User: What surface does this 92-residue minibinder cover on its target, an unannotated protein from an Actinomycetes bacterium?

Target: MSIYDNVLASLRLTGVKASVAVKDEIVESCLRKAGLWLEVRDRLRQPGGGLSGGQQQRLCIARALAIRPRVLLMDEPCSALDPTSTRRIEETVMELASEVTIVIVTHNMQQAARVSNRCAFFLAEQGTPGVIVEHGPTAAMFGSPQDPRTNDYVMGRFG

Starting binder: QFMFAVVLVDGPSFFADDEEFEEFLRRAQEEYERRRRRRRRGRDDDDDDDDKKSLFKLGMAAFLPRRVDNVAVLTVRSDRRRRRRRRRRRRR

In silico complex, binder last:
Amino acid sequence: MSIYDNVLASLRLTGVKASVAVKDEIVESCLRKAGLWLEVRDRLRQPGGGLSGGQQQRLCIARALAIRPRVLLMDEPCSALDPTSTRRIEETVMELASEVTIVIVTHNMQQAARVSNRCAFFLAEQGTPGVIVEHGPTAAMFGSPQDPRTNDYVMGRFG
Amino acid sequence: QFMFAVVLVDGPSFFADDEEFEEFLRRAQEEYERRRRRRRRGRDDDDDDDDKKSLFKLGMAAFLPRRVDNVAVLTVRSDRRRRRRRRRRRRR
């Protein structure tokens, strides 16, 4: 599937019809918002499988944006990425946040501290649902956590 | 045991207050567990992929229709090693 078709895949599932000109505009706009346009604008018809992991991640973001969501939900968006790609995704998320509510699940506490306004910490055992340990404004959660387990985790201590 | 965070990147305008956000998270977790149990009944070789560790993915489907015109769900956990469970995708 080409990069172009990857971006439009979510929109096509909605059954919305659009002219070629409108589709081109959507693809460019979504790729720009995902920070990928300049890297792929000359290869939109090429398969998306040739992209790096960080580029494929931004392609997924562009695909999600094509349906103009009010809420964007991300599950571990940077867990497989190098630091440079992680920084790029974080910048993209913070720029998008003025237009879209973004909810992220992550074990990367520094990322949570850098990008979020509010957070909830969960403690989970493998194979079971997690429980909320505490929640609140991000600054409070990282500056003065009330639960010793949260404090250990925020300080970079892991079990 | 392990700890993780669910974070909101843009004020709580979508949720009325922190308690609504917390309740959303609890319901998401419960729905994920319910769906995980149903999958176990008829599947083989694959219900053990990394997605069952994502508390968020399936629970959000239970939430979404209630609050907004459009919601997108993004699983961005890419596997640089080609998703070695690719055989589970029948094409491998």

Model: It covers a largely hydrophobic set of strands and their neighbouring helices and loops. The binder's first strand pairs between target segments I102–T106 and N117–A124, its second runs along target R70–D75, and two helices add side-chain contacts. Every structure and change in binding described here is computed, not measured.

User: Round 1 is F4→Y + L8→F + N70→L + V71→I. In that order, the old residues touch target V105 and F122; N117 and R118; R70; and V71 and L73. Do these swaps make the association less stable?

Model: Yes, it is predicted to be less stable. No reliable pose emerges, so contacts cannot explain the loss, and no single swap can be blamed.

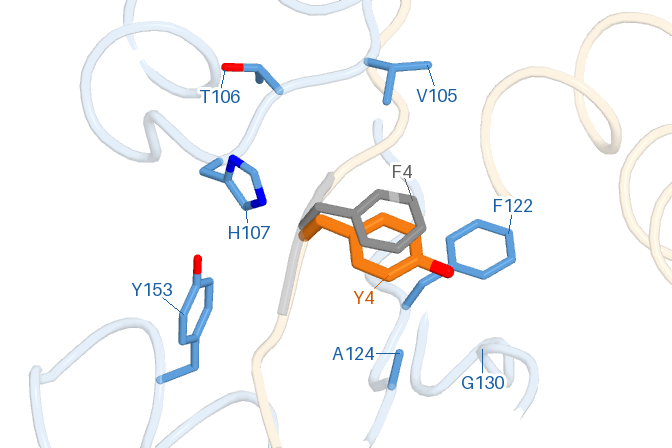
F4→Y near target V105, H107 and F122, with the old side chain gray, the new one orange and target residues blue. Dashes in these pictures mark polar contacts in a single prediction; the description keeps to bonds found in a majority of the models.

User: Binder R26 grazes target I132, and binder V68 grazes target V71. Is binding preserved, improved or reduced following R26→W + V68→Y?

Model: Preserved, in the prediction. Binder W26 rests against target I132, while Y68, in a binder loop, finds no lasting partner. Only improvements carry forward, so the start remains the working design.

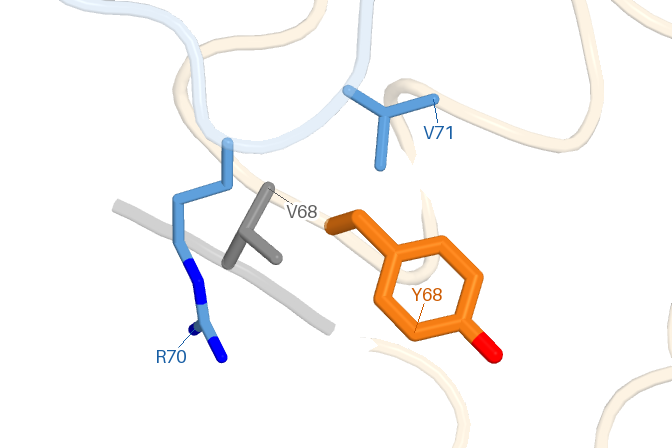
V68→Y beside target R70 and V71.

User: Binder loop residue L64 brushes target L73, and binder N70 makes a backbone hydrogen bond with target R70. Before I order L64→F + N70→Y, does it hurt binding?

Model: Yes, predicted binding suffers. The variant cannot be placed with confidence, which leaves the cause open.

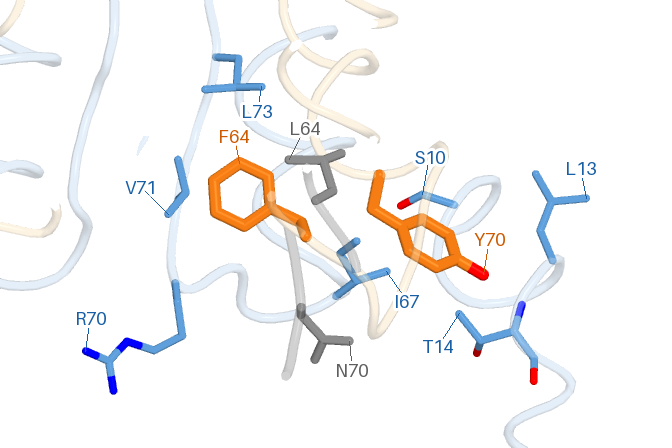
L64→F + N70→Y laid onto the earlier design's pose, near target I67, R70 and L73.

User: Binder Q1 touches target L123 and E125, while binder F2 pairs with target A124, and A5 with target T106. Would Q1→I + F2→M + A5→I + R26→Y compromise the hold?

Model: Unlikely; the modelled hold stays about the same. The pose shifts, with binder I1 now pairing with target A124 and binder I5 with target A120, suggesting that the strand slides by one residue. Binder M2 meets target Y153, and Y26 meets target I132.

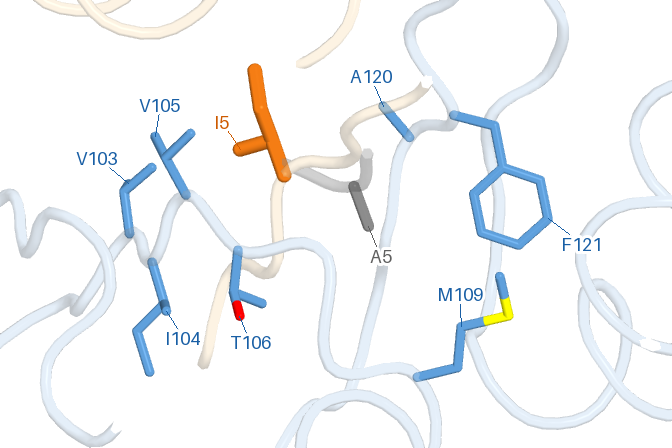
A5→I among target T106, M109, A120 and F121.

User: In the binder's second strand, L74 lies against target C60, I61 and M74. Does L74→M make it bind better?

Model: No, predicted binding stays about the same. Methionine keeps those contacts and the backbone pairing, so either hydrophobic side chain seems to fit.

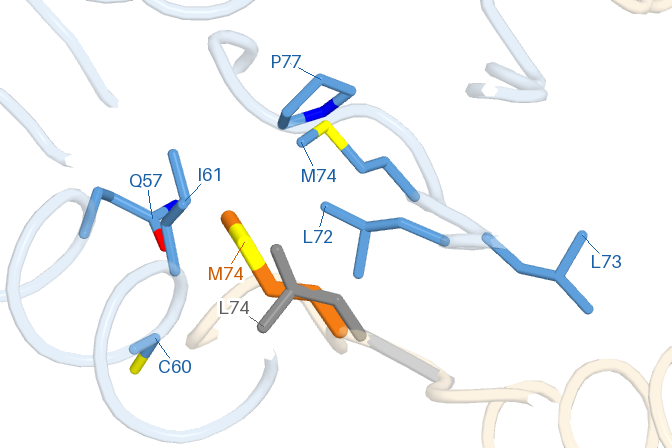
L74→M beside target C60, I61 and M74.

User: V9, ending the binder's first strand, sits among target V93, I102, I104, V115 and S116. Classify binding after V9→L as increased, decreased or unchanged.

Model: Increased, as computed, and this becomes the working design. Leucine gives up target I104 but reaches M94 and A97 on a target helix, and binder P12 gains target S98 and E99. The longer side chain probably fills this hydrophobic pocket better.

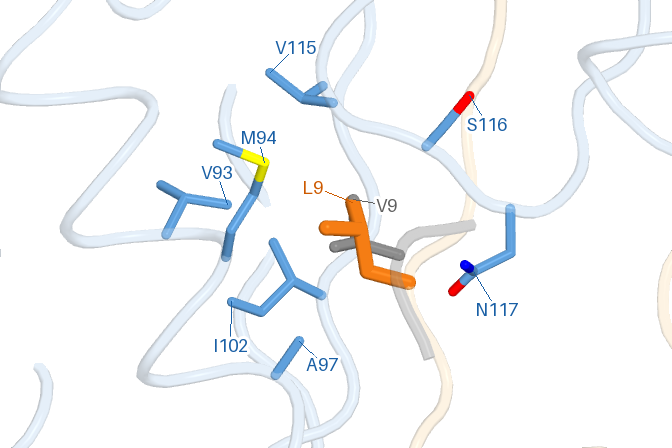
V9→L among target V93, M94, A97 and I102.

User: Binder F4 touches target V105, H107 and F122, and binder L25 meets that same F122 from the first helix. Does F4→L + L25→F destabilize the association?

Model: Yes, it is predicted to be far less stable, with no dependable pose. Losing one ring or crowding in another could disturb packing around target F122, but the two effects are not separated.

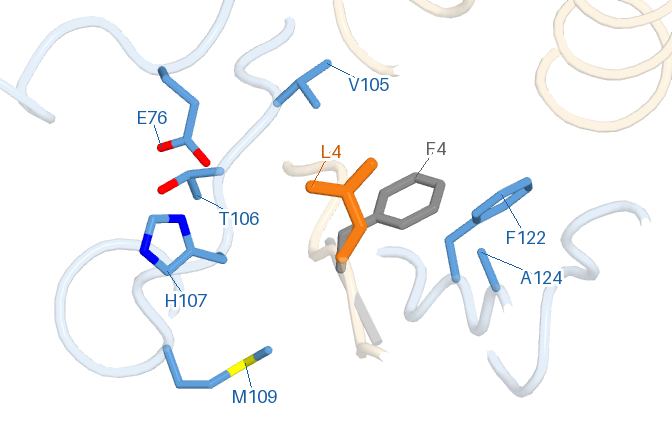
F4→L near target V105, H107 and F122.

User: Binder L8 pairs with target N117 and R118, and L9 fills its pocket. Binder F56 now lacks a steady contact, and V71 only skims target I67, P69 and V71. Is binding preserved, improved or reduced following L8→K + L9→F + F56→Y + V71→S?

Model: Reduced, in the model. The binder shifts so that K8 takes the pocket and F9 moves to target N117, while Y56 and S71 make no stable contact. Lysine plausibly suits that greasy site poorly, though four swaps share the result.

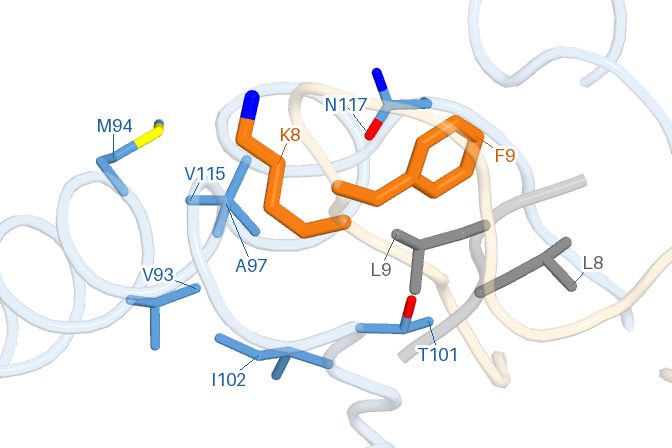
L8→K + L9→F near target V93, M94 and N117, with the old binder laid onto the new pose.

User: Binder V6 pairs with target A120 and touches target F122, while R36 in the first helix hardly reaches target T128. Before V6→I + R36→Y goes on the order sheet, does it hurt?

Model: No, it is predicted to help, and both swaps join the working design. Binder I6 keeps the pairing and packs against target A120. Binder Y36 lies on target T128 and P129 and hydrogen-bonds to the T128 backbone. Better packing at either site could explain the gain.

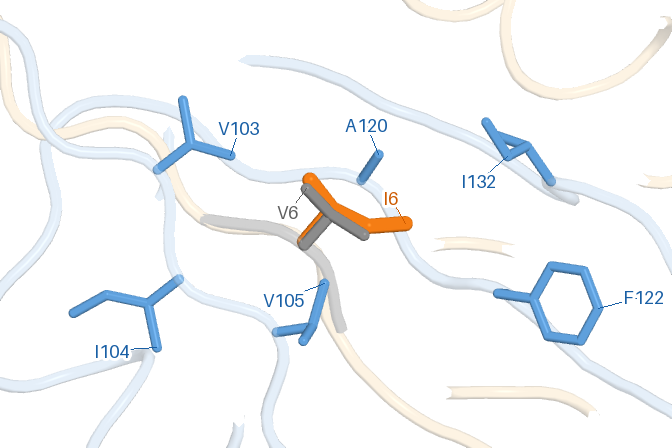
V6→I near target V105, A120 and F122.

User: Binder A5 pairs with target T106 and nestles against target M109 and F121. Would A5→P compromise the hold?

Model: Yes, the expected hold is much weaker. Proline keeps those contacts and adds target A112, although binder M3 loses target M109 and I6 loses its packing on target A120. Proline can strain a strand, but the contacts do not explain so large a drop.

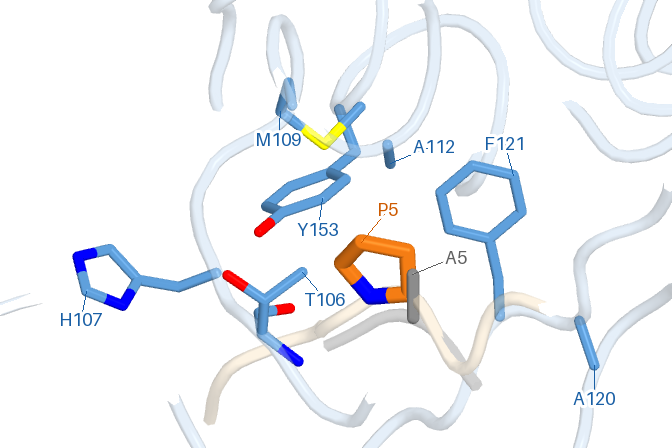
A5→P among target T106, M109, A112 and F121.

User: V76, in the binder's second strand, rests on target E76 and P77. Quick question: does V76→A bind better?

Model: No, it is predicted to bind worse. Alanine makes a backbone hydrogen bond with target D75 but loses both packing contacts, probably because it is too short.

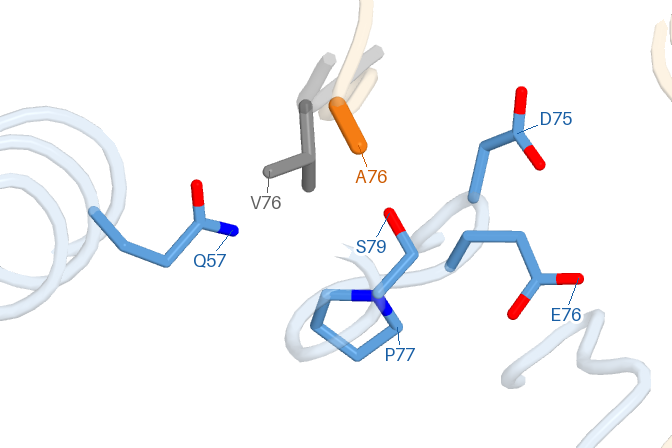
V76→A beside target D75, E76 and P77.

User: Binder M3 sits among target M109, F121, L123, T150 and Y153, and L8 leans on target R118. Binder Y32 touches target F122 and P129, and K57 forms a salt bridge with target D75. How would you classify binding after M3→Y + L8→Y + Y32→V + K57→H?

Model: Sharply decreased, by prediction. Binder Y3 retains only target L123 and Y153, V32 loses touch, and H57 trades the salt bridge for a hydrogen bond. Y8 keeps leucine's contacts. Lost packing may contribute, but no swap is isolated.

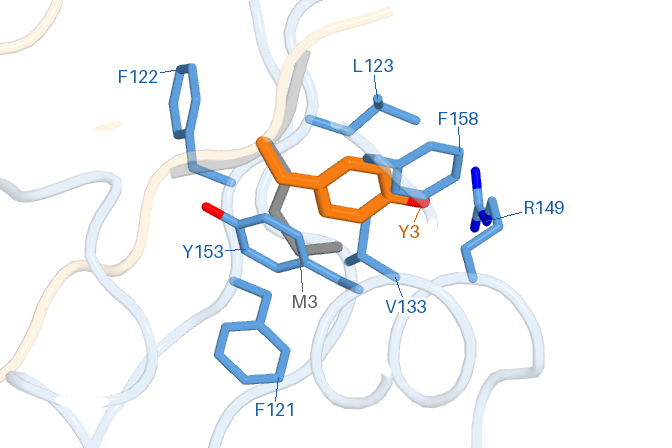
M3→Y near target F121, L123 and Y153.

User: Binder L8 pairs with target N117 and R118 and lies along the arginine. Does L8→D alone make the association less stable?

Model: Yes, far less stable in the model. Aspartate keeps just a hydrogen bond from its backbone to target N117. Despite the nearby positive charge, it probably fits poorly because it is short and disfavors strands.

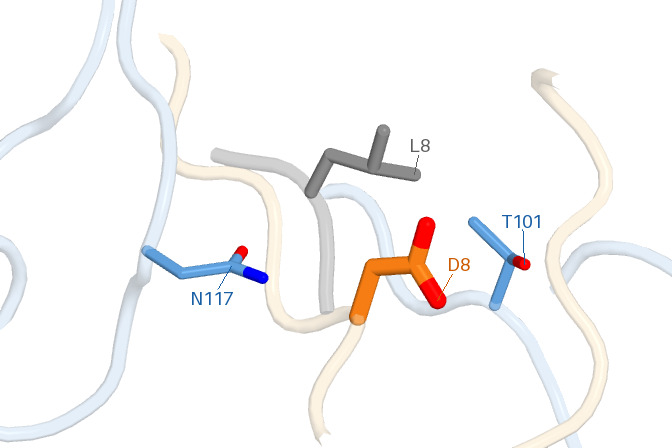
L8→D near target T101 and N117, with the old binder laid onto the new pose.

User: Binder F2 pairs with target A124, and V7 touches target I104, A112, S116 and C119. Binder D18 and K57 form salt bridges with target R118 and D75, respectively. Is binding preserved, improved or reduced following F2→S + V7→A + D18→E + K57→V?

Model: Improved, as predicted here, so all four enter the working design. Binder S2 and A7 keep their backbone pairing, though A7 packs only against target A112. E18 keeps its salt bridge and reaches target H135, while V57 loses its bridge but adds target V105. Longer reach or hydrophobic packing may help, but the credit belongs to the set.

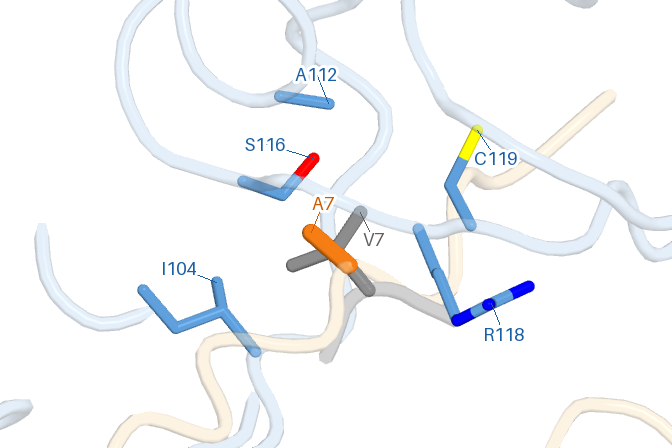
V7→A among target I104, A112, S116 and C119.

User: In this working design, binder A5 still meets target T106, M109 and F121. Before I order A5→P here, does it hurt?

Model: No, it is computed to be essentially neutral. Proline keeps those partners and adds target H107 and A112. Its earlier cost apparently depends on the surrounding sequence. The smaller binder A7 might leave more room, but the contacts do not settle that.

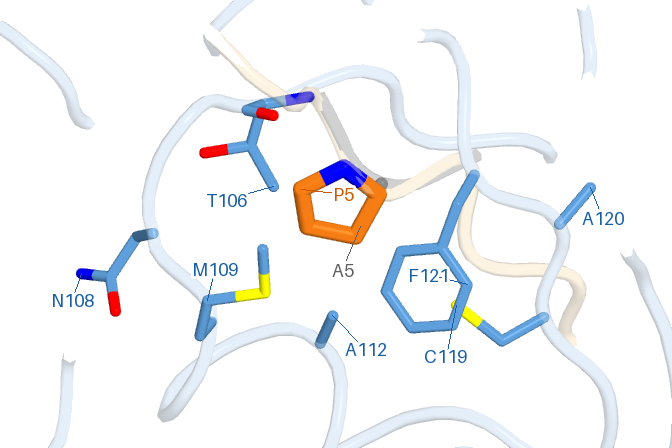
A5→P near target T106, M109, A112 and C119.

User: Binder loop residue D17 has no regular partner, while K53 in the second helix touches target V105 and forms a salt bridge with target D75. Would D17→T + K53→Q loosen the hold?

Model: Unlikely; the predicted hold is about the same. Binder T17 stays free, Q53 hydrogen-bonds to target D75 and E76, and binder R77 picks up a salt bridge with D75, perhaps compensating.

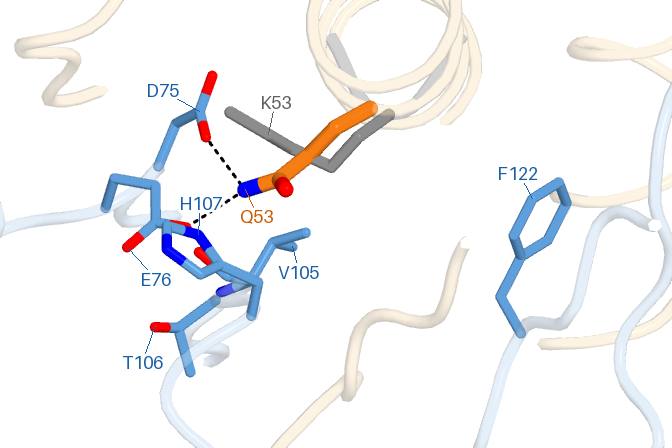
K53→Q beside target D75, E76 and V105.

User: Binder M3 occupies its pocket by target F121, I6 touches target V105 and A120, Y36 covers target T128 and P129, and A61 brushes target L73. Does M3→R + I6→L + Y36→L + A61→R bind better?

Model: No, modelled binding is about level. Binder R3 keeps only target Y153, L6 only its backbone pairing, and L36 only target P129, while R61 remains marginal. The contacts do not explain why this thinner packing is tolerated.

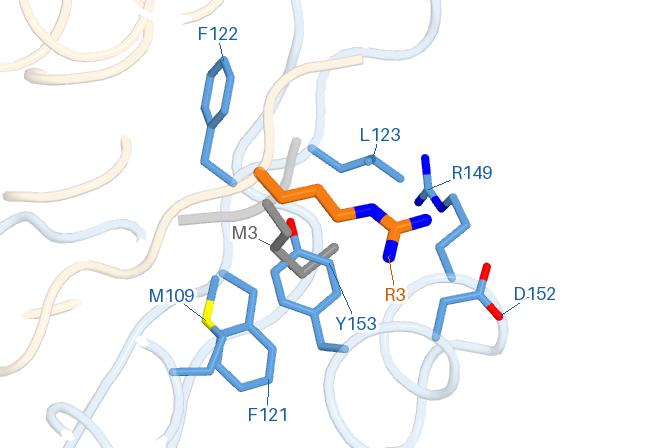
M3→R near target M109, F121, L123 and Y153.

User: Binder M3, L8 and Y36 sit as before, and K52 touches target A124 and hydrogen-bonds to the backbone of target E125 and T128. Classify binding after M3→R + L8→R + Y36→M + K52→W.

Model: Greatly decreased, in the prediction. Binder R8 puts a positive charge beside target R118, M36 disengages, and W52 loses lysine's hydrogen bonds. R3 contacts target H107 and Y153. Since M3→R is tolerated in the previous round's combination, repulsion and lost loop contacts seem likelier causes.

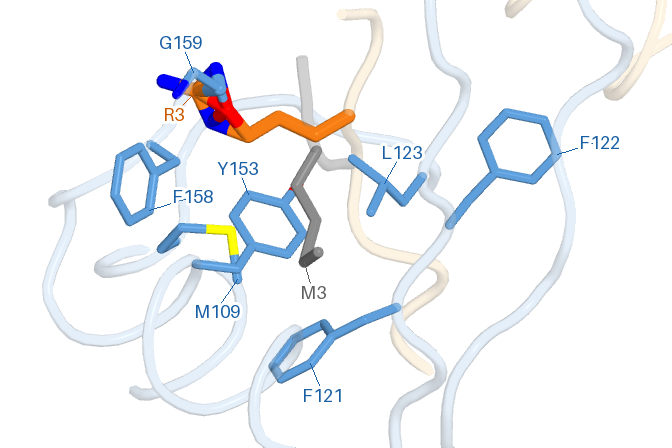
M3→R near target F121, Y153 and F158.

User: Which design comes out best, and what does this target want?

Model: The best is the working design from round 14: QSMFAIALLDGPSFFADEEEFEEFLRRAQEEYERRYRRRRRGRDDDDDDDDKKSLFVLGMAAFLPRRVDNVAVLTVRSDRRRRRRRRRRRRR

It carries F2→S + V6→I + V7→A + V9→L + D18→E + R36→Y + K57→V and is predicted to bind far better than the start, with a confidently modelled interface.

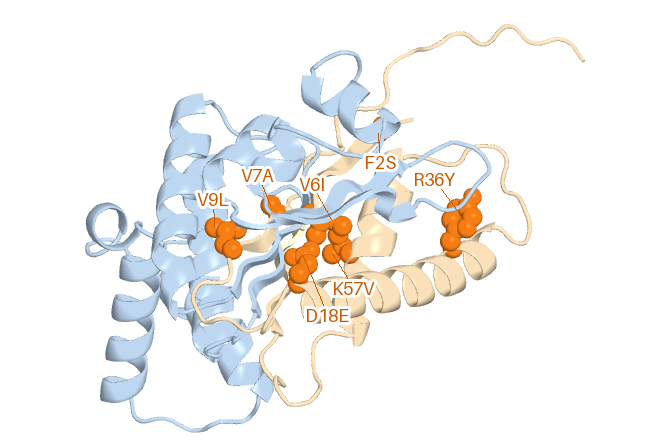
The whole final complex, with the target pale blue, the binder pale orange and side chains that differ from the start as orange spheres.

The predictions favor two binder strands, around positions 2–9 and 72–76, that pair with the target's backbone and carry mostly hydrophobic side chains. The clearest preferences come from single swaps: leucine over valine at 9, leucine over aspartate at 8, and valine over alanine at 76, with either leucine or methionine at 74. Isoleucine at 6 and tyrosine at 36 are favored as a pair. Small residues at 2 and 7, glutamate at 18 and valine at 57 are likewise supported only as a group.

The predictions argue against replacing binder L8, since every variant that does so fares worse, although only aspartate is tested alone. Combined swaps also suggest keeping binder F4 and Y32 aromatic as they are, and retaining N70. Alanine is the safer choice at 5, where proline is neutral in one setting and very costly in another.